Nanobody edits at a helical face of YhbY

The binder covers a mostly helical surface of the ribosome assembly RNA-binding protein YhbY from Catenibacterium, where glutamates lie beside exposed hydrophobic side chains, bordered by strand and loop residues. It is a 122-residue nanobody, numbered sequentially along the chain. All structures and outcomes here are computed, and none has been checked by experiment.

Target sequence: MLNSKQKKFLRSEAHNLKPIFQVGKDGVGEKQINSINDALKAKELIKVKLLDTCPETVNEVALEISMGTKADVVHIIGHTIVFYKSSEKGIYKI

Starting binder: QVQLQESGGGLVQAGGSLRLSCAASGNTSSIGFMGWYRQAPGKEREFVAGIFRSGNTLYADSVKGRFTISRDNAKNTVYLQMNSLKPEDTAVYYCAVLPLSVTSFSDENFYWGQGTQVTVSS

The two are predicted to dock like this:
């Protein structure tokens, strides 16, 4: 669980990242959750973007991904969500 | 602002089945997630299964194929059908609800039931 200082640090680190996942017409599925979890293991900090075709709200998607991957939601900016999950690599020191 | 009433726990032989129910009342229109966690003696509480407002479901790997979560929207009730039960499933099962409006998905933001004991004997 991230405190406010940790979220502020990770938001700054995420500023220039590009979304590497998009959630579209079909919403969030198990296969996409597994792919997101794999990306979190490799990168620890990622962005996910909702396409206009997504039937779920940004808060619904954030909840589903966070619960499915055990990642923390760092920040929500419009239709983009920043997730963090620590890994053995220790890319971000928090 | 959300009250939870659980039922359906008990003692069952390995290979048997149980069905848990959790009815939510109060401010239910803002619920984003309903489901179950479980806690065995000496272990941390762990996620079991849940259903989101969208209708999407999520299962822990240890219960996939054996447990099925469903809901009755008219009653604001979720059910956990537990089949092919194993002694390792023995735990107190807690109903859990998370409001959609929160942005921190830590345990402190959940509404929790009182828990119902499930005991699976070999």
């Amino acid at each position: 669980m991230l405190n406010s200082k940790q979220k502020k640090f990770l938001r700054s680190e995420a500023h220039n990242l590009k979304p590497i996942f998009q959630v579209g017409k079909d919403g969030v599925g198990e296969k996409q959750i597994n792919s997101i979890n794999d990306a979190l293991k490799a990168k620890e900090l990622i962005k996910v973007k909702l396409l206009d075709t997504c039937p779920e709200t940004v808060n619904e998607v954030a909840l589903e991904i966070s619960m499915g991957t055990k990642a923390d939601v760092v920040h929500i900016i419009g239709h983009t969500i920043v997730f963090y999950k620590s890994s053995e690599k220790g890319i971000y020191k928090i | 602002q959300v009250q939870l009433q659980e039922s359906g726990g008990g003692l069952v032989q390995a290979g048997g089945s149980l069905r848990l129910s959790c009815a939510a009342s109060g401010n239910t229109s803002s619920i984003g997630f309903m489901g179950w966690y479980r806690q065995a003696p000496g272990k941390e509480r762990e996620f079991v299964a849940g259903i989101f407002r969208s209708g999407n479901t999520l299962y822990a790997d240890s219960v996939k194929g054996r447990f099925t979560i469903s809901r009755d929207n008219a009653k604001n009730t979720v059910y956990l059908q537990m089949n092919s039960l194993k002694p390792e499933d023995t735990a107190v099962y807690y109903c859990a609800v998370l409001p959609l409006s929160v942005t921190s998905f830590s345990d402190e933001n959940f509404y929790w039931g009182q828990g119902t004991q499930v005991t699976v004997s070999s």

At the start, the binder's CDR2 loop meets target Glu56, Glu60, Leu63, Glu64 and Met67. CDR1 also touches target Met67, CDR3 extends toward target Val73, and framework Lys64 forms a salt bridge with target Glu30. Each trial edits the binder of the best design so far.

Trial 1. L100Y replaces a CDR3 leucine that packs against target Glu60. For the binder carrying this edit, the predicted association is disfavored relative to the starting design. Tyr100 packs against target Asn59 and Glu60 and hydrogen-bonds to the latter, so the contacts do not explain the loss. The larger, more polar ring may cost more to accommodate than its hydrogen bond returns. Leucine stays.

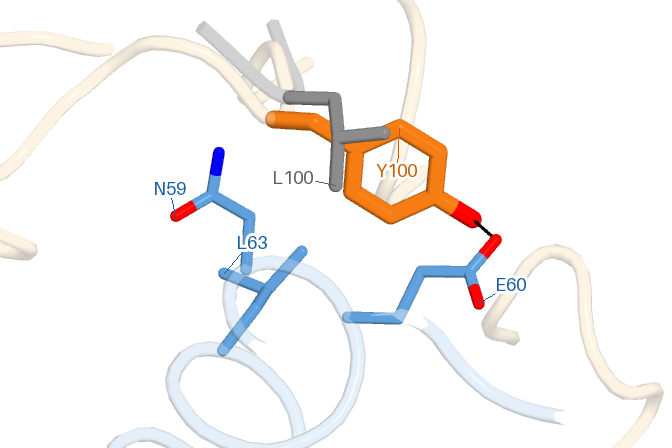
L100Y with target Asn59, Glu60 and Leu63; in the close-ups, the old side chain is gray, the new one orange and the target's residues blue. The close-ups each come from a single predicted structure, whose polar contacts are dashed; a bond that most other predictions lack is treated as absent in the text.

Trial 2. G32L changes a CDR1 glycine that grazes target Leu63, and S104T changes a CDR3 serine with no lasting target contact. The computed outcome is a loss of binding. Leu32 packs against target Glu60 and Leu63, while Thr104 stays free of steady contact. Losing the backbone freedom of glycine could outweigh the added packing, but this trial cannot separate the edits. Neither is kept.

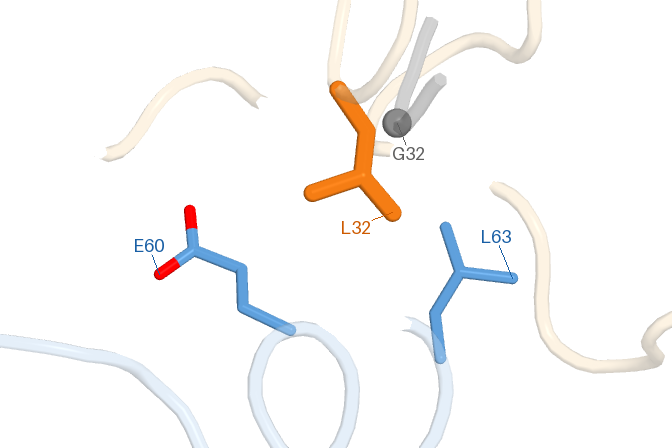
G32L with target Glu60 and Leu63.

Trial 3. L58Q replaces a CDR2 leucine resting on target Met67 and Gly68, and S104T again alters the non-contacting serine. With both, the binder is predicted to bind the target more readily. Gln58 hydrogen-bonds to the backbone of target Glu64 and Gly68, and Thr104 packs against target Met1. CDR3 also shifts: Thr103 reaches target Val73, and Phe105 leaves target Leu63, Ser66 and Val73 for Met67. An amide plausibly suits the exposed backbone at this end of the helix, although the credit belongs to the pair. Both edits are carried forward.

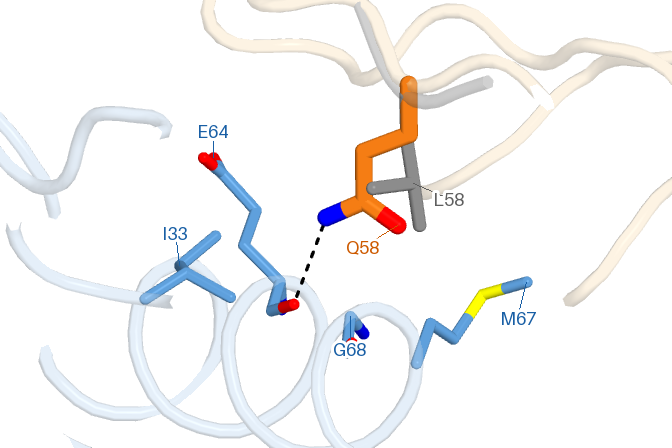
L58Q with target Ile33, Glu64, Met67 and Gly68.

Trial 4. F52L and N56D both lie in CDR2. Phe52 packs against target Leu63, Glu64 and Met67, while Asn56 hydrogen-bonds to target Glu64 and the backbone of Val28. Relative to the best design so far, the pair makes a far poorer predicted binder. No reliable bound arrangement emerges, so new contacts cannot be assigned. Loss of the broad ring and a negative charge near target Glu64 are both plausible causes. The edits are dropped.

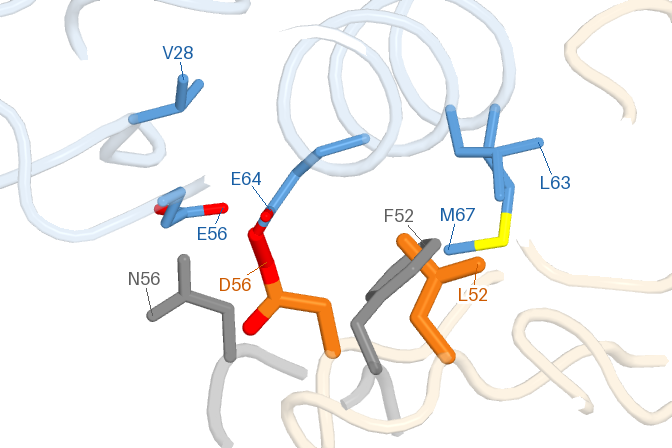
F52L and N56D with target Val28, Glu56, Leu63, Glu64 and Met67.

Trial 5. F105P is evaluated next, at a CDR3 phenylalanine that now lies against target Met67. The resulting binder is predicted to be tighter than the best design so far. Pro105 keeps that contact, and binder Phe47 joins it. Thr103 moves from target Val73 to Asn59 and Ala62, while Leu100 loses contact with target Asn59. Proline restricts the backbone and may hold CDR3 in a shape that fits the helix. F105P is carried forward.

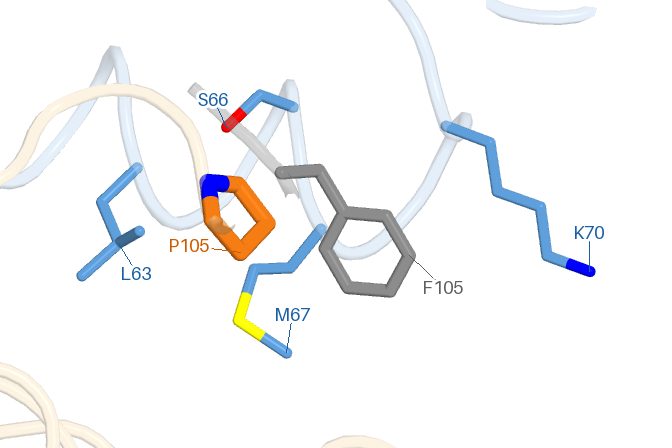
F105P with target Leu63, Ser66, Met67 and Lys70.

Trial 6. G32L is tried alone, at the glycine that lightly touches target Leu63. Carrying it, the binder is impaired in predicted binding. Leu32 only brushes target Glu60 and Leu63. Pro105 gains contact with target Leu63, but Thr103 loses its packing on target Asn59 and Ala62 and its backbone hydrogen bond to Ser66. Bulk here appears to disturb CDR3 while adding little, which could also account for trial 2. Glycine stays.

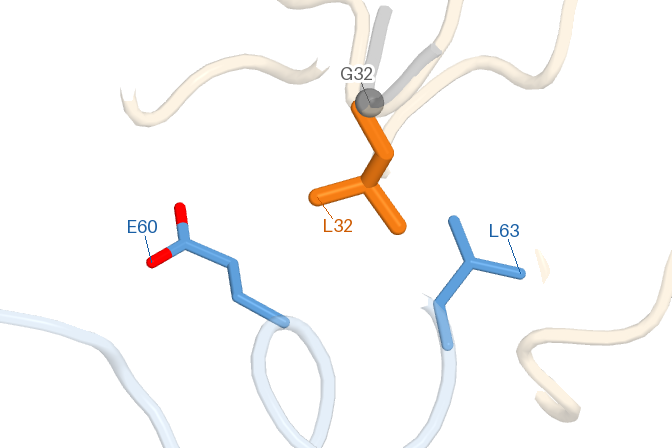
G32L with target Glu60 and Leu63.

Trial 7. S54H replaces a CDR2 serine that packs against target Glu56 and hydrogen-bonds to Glu64. P105V replaces the proline on target Met67. For this binder, the modelled association is strongly disfavored relative to the best design so far. His54 lies against target Pro55 and Glu56 without the bond to Glu64, and Val105 contacts target Ser66 and Met67. Thr103 returns to target Val73, giving up Asn59, Ala62 and Ser66. Either the missing hydroxyl or a less constrained CDR3 could be responsible, and neither edit is kept.

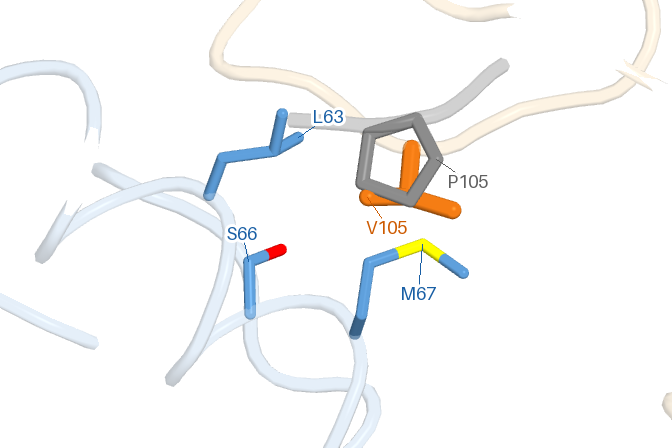
P105V with target Leu63, Ser66 and Met67.

Trial 8. F33Y alters a CDR1 ring that packs against target Met67, and R53G removes the CDR2 side chain that forms a salt bridge with target Glu60. The predicted outcome is a loss of binding. Tyr33 touches target Leu63 as well as Met67, but Gly53 has no steady contact, and Thr104 loses a hydrogen bond to the backbone of target Val73. The missing charge pair is the likeliest cause, though the tyrosine is not tested alone. Both edits are dropped.

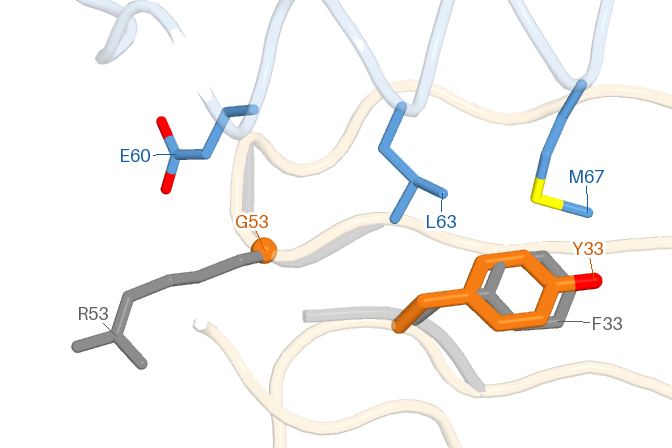
F33Y and R53G with target Glu60, Leu63 and Met67.

Trial 9. F52Y adds a hydroxyl to the ring on target Leu63, Glu64 and Met67, and V102I enlarges a CDR3 valine that grazes target Asn59 and Leu63. The binder is now expected to bind less readily. Tyr52 keeps the same partners, and Ile102 only brushes target Leu63. Binder Phe110 replaces Phe47 on target Met67, Thr103 trades target Ile76 for Val73, and Gln58 loses its bond to target Gly68. The added bulk may displace neighboring contacts. Neither edit is kept.

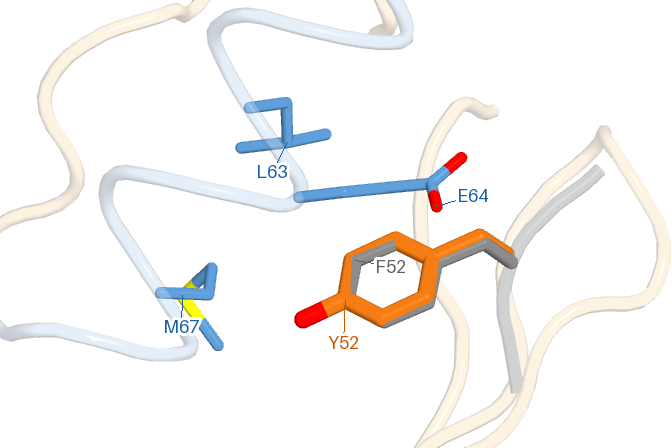
F52Y with target Leu63, Glu64 and Met67.

Trial 10. F52Y, at the same ring, is paired with S54T, at the serine that touches target Glu56 and bonds to Glu64. Relative to the best design so far, these edits make a much poorer predicted binder. Tyr52 retains its partners, and Thr54 keeps the hydrogen bond while packing against target Glu56, Glu60 and Glu64. Binder Asn56 gains a bond to target Glu56, but Gln58 loses its backbone bonds to target Glu64 and Gly68. Both tyrosine variants disturb Gln58 and take Phe47 off target Met67, which suggests, without isolating it, an effect of the hydroxyl. The pair is dropped.

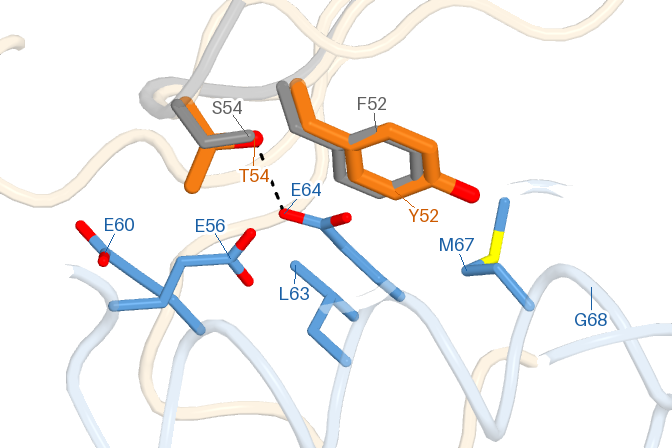
F52Y and S54T with target Glu56, Glu60, Leu63, Glu64, Met67 and Gly68.

Trial 11. F52M is evaluated alone, exchanging the ring on target Leu63, Glu64 and Met67 for a flexible chain. The resulting binder is predicted to be far looser than the best design so far. Met52 contacts target Glu60, Leu63 and Glu64 but not Met67. Also lost are the links from Ser54 to target Glu64, Lys64 to target Glu30 and Thr104 to target Val73. Hydrophobicity alone seems insufficient, and the flat, rigid phenyl ring probably helps seat the whole binder. Phenylalanine stays.

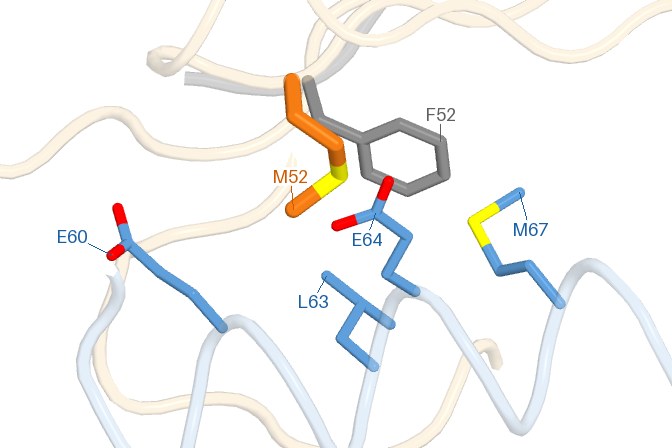
F52M with target Glu60, Leu63, Glu64 and Met67.

Trial 12. N56D and Q58E convert CDR2 amides into acids. Asn56 bonds to target Glu64 and the Val28 backbone, while Gln58 bonds to the backbone of target Glu64 and Gly68 and packs against Met67. Carrying both, the binder is greatly impaired in computed binding. Asp56 sits close to the like charge of target Glu64, Glu58 scarcely reaches target Gly68, and the salt bridge to target Glu30 disappears. Carboxylates cannot donate hydrogen bonds as amides do, and repulsion probably adds to the penalty. Both edits are dropped.

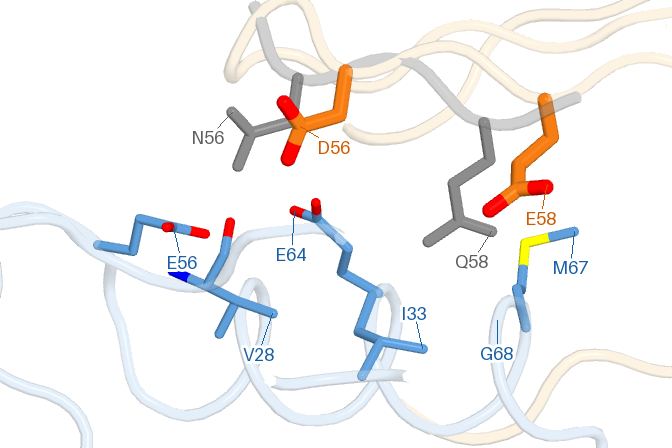
N56D and Q58E with target Val28, Ile33, Glu56, Glu64, Met67 and Gly68.

Trial 13. R53K changes the arginine paired with target Glu60, and Q58F changes the glutamine bonded to the target backbone at Glu64 and Gly68. For this binder, the predicted association is strongly disfavored relative to the best design so far. Lys53 makes only slight contact with target Glu60, and Phe58 packs against target Ile33 and Gly68 without hydrogen bonds. Lysine may lack the reach and bonding geometry of arginine, and a phenyl ring cannot satisfy backbone polar groups. Their separate costs are unknown, and neither is kept.

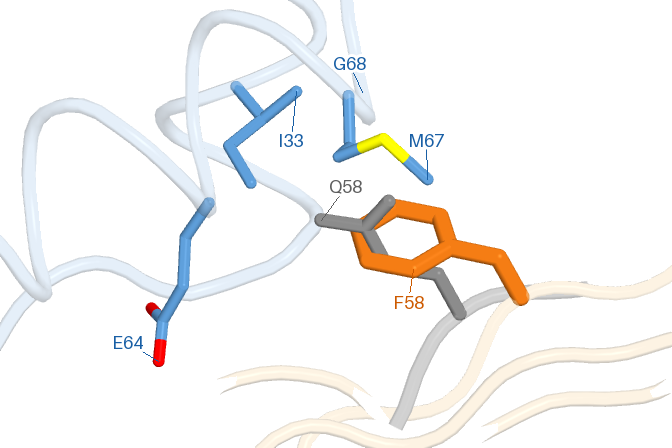
Q58F with target Ile33, Glu64, Met67 and Gly68.

Trial 14. Q58K replaces the same backbone-bonded glutamine. T103V replaces a CDR3 threonine that packs against target Asn59, Ala62 and Ile76 and bonds through its own backbone to target Ser66. The modelled outcome is a large loss of binding. Lys58 only grazes target Gly68, whereas Val103 keeps most of the threonine's contacts, exchanging target Ile76 for Val73. This points toward the lost glutamine bonds, though a role for the threonine hydroxyl is not excluded. Both edits are dropped.

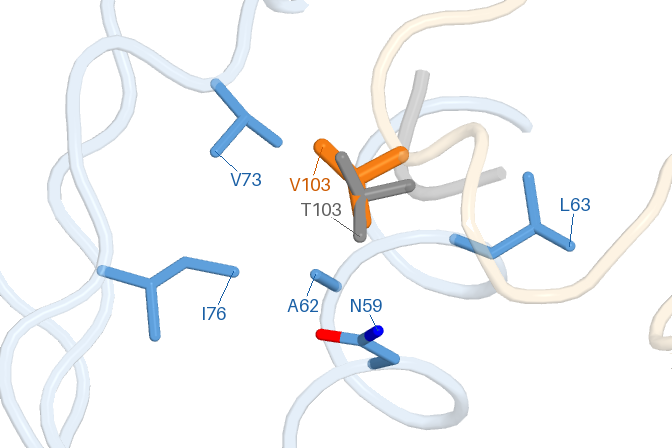
T103V with target Asn59, Ala62, Leu63, Val73 and Ile76.

Trial 15. T28I changes a CDR1 threonine with no persistent target contact. With it, the binder is predicted to bind about as before. Ile28 also stays clear of the target, which probably explains why its added hydrophobicity makes little difference. The edit is not carried forward.

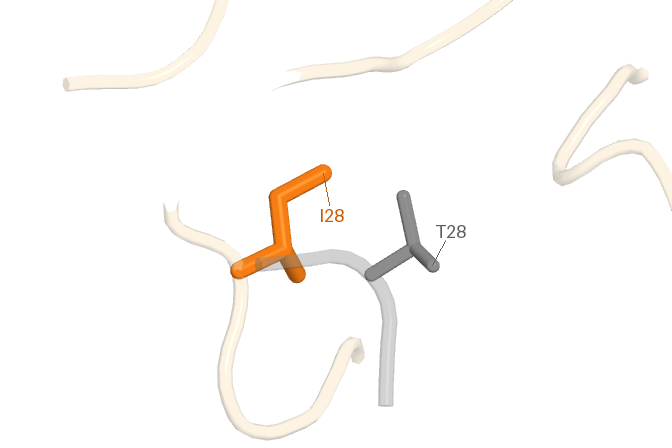
T28I, with no target residue close enough to be drawn.

Trial 16. S101G and D107E both lie in CDR3, where Ser101 lightly touches target Asn59 and Asp107 has no steady contact. Relative to the best design so far, the pair makes a better predicted binder. Gly101 still only grazes target Asn59, Glu107 makes no lasting contact, and Thr104 loses its bond to the backbone of target Val73. The contacts do not explain the gain, which may arise from the loop's conformation. Both edits are carried forward.

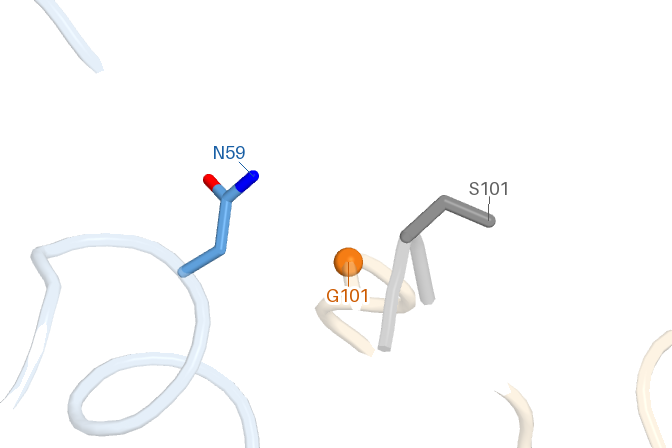
S101G with target Asn59.

The best design overall is that of trial 16, combining L58Q, S101G, S104T, F105P and D107E. It is predicted to bind far better than the starting design, and its interface is modelled with confidence.

Final binder: QVQLQESGGGLVQAGGSLRLSCAASGNTSSIGFMGWYRQAPGKEREFVAGIFRSGNTQYADSVKGRFTISRDNAKNTVYLQMNSLKPEDTAVYYCAVLPLGVTTPSEENFYWGQGTQVTVSS

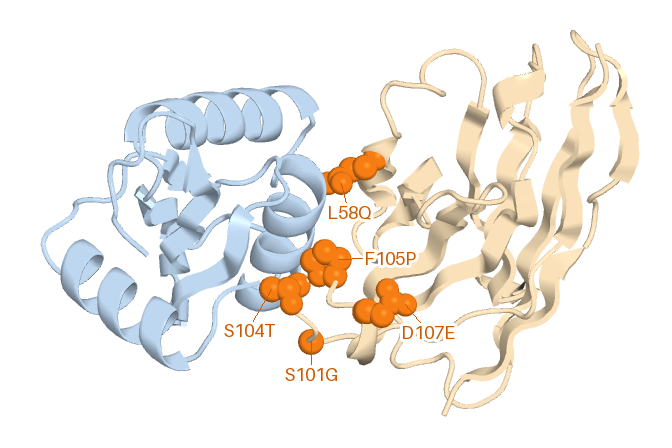
The final complex, with the target pale blue, the binder pale orange and the side chains that differ from the start as orange spheres.

The predictions favor a binder that covers target Leu63 and Met67 with hydrophobic side chains and meets the surrounding glutamates with hydrogen-bond donors or positive charges. Binder Phe52 is central to the hydrophobic patch, supported by Phe33 and Leu98. Arg53 pairs with target Glu60 and Lys64 with target Glu30, while the small hydroxyl of Ser54 and the neutral amide of Asn56 bond to target Glu64. Glutamine at binder position 58 suits the target backbone at Glu64 and Gly68.

In CDR3, the predictions favor leucine over tyrosine at position 100, against target Glu60, and proline at 105, against target Ser66 and Met67. Between them, Thr103 packs against target Asn59, Ala62 and Ile76 and uses its backbone to bond to target Leu63 and Ser66, while Thr104 rests on target Val73.

The clearest changes to avoid, each predicted to weaken binding on its own, are leucine for binder Gly32, methionine for Phe52 and tyrosine for Leu100. Paired edits also argue against leucine or tyrosine at 52, acids at 56 and 58, larger residues at 54, and replacing Arg53 or Gln58. Added contacts alone are a poor guide on this surface, where the predictions tend to favor keeping the polar bonds of CDR2 and the fit of CDR3 against the helix.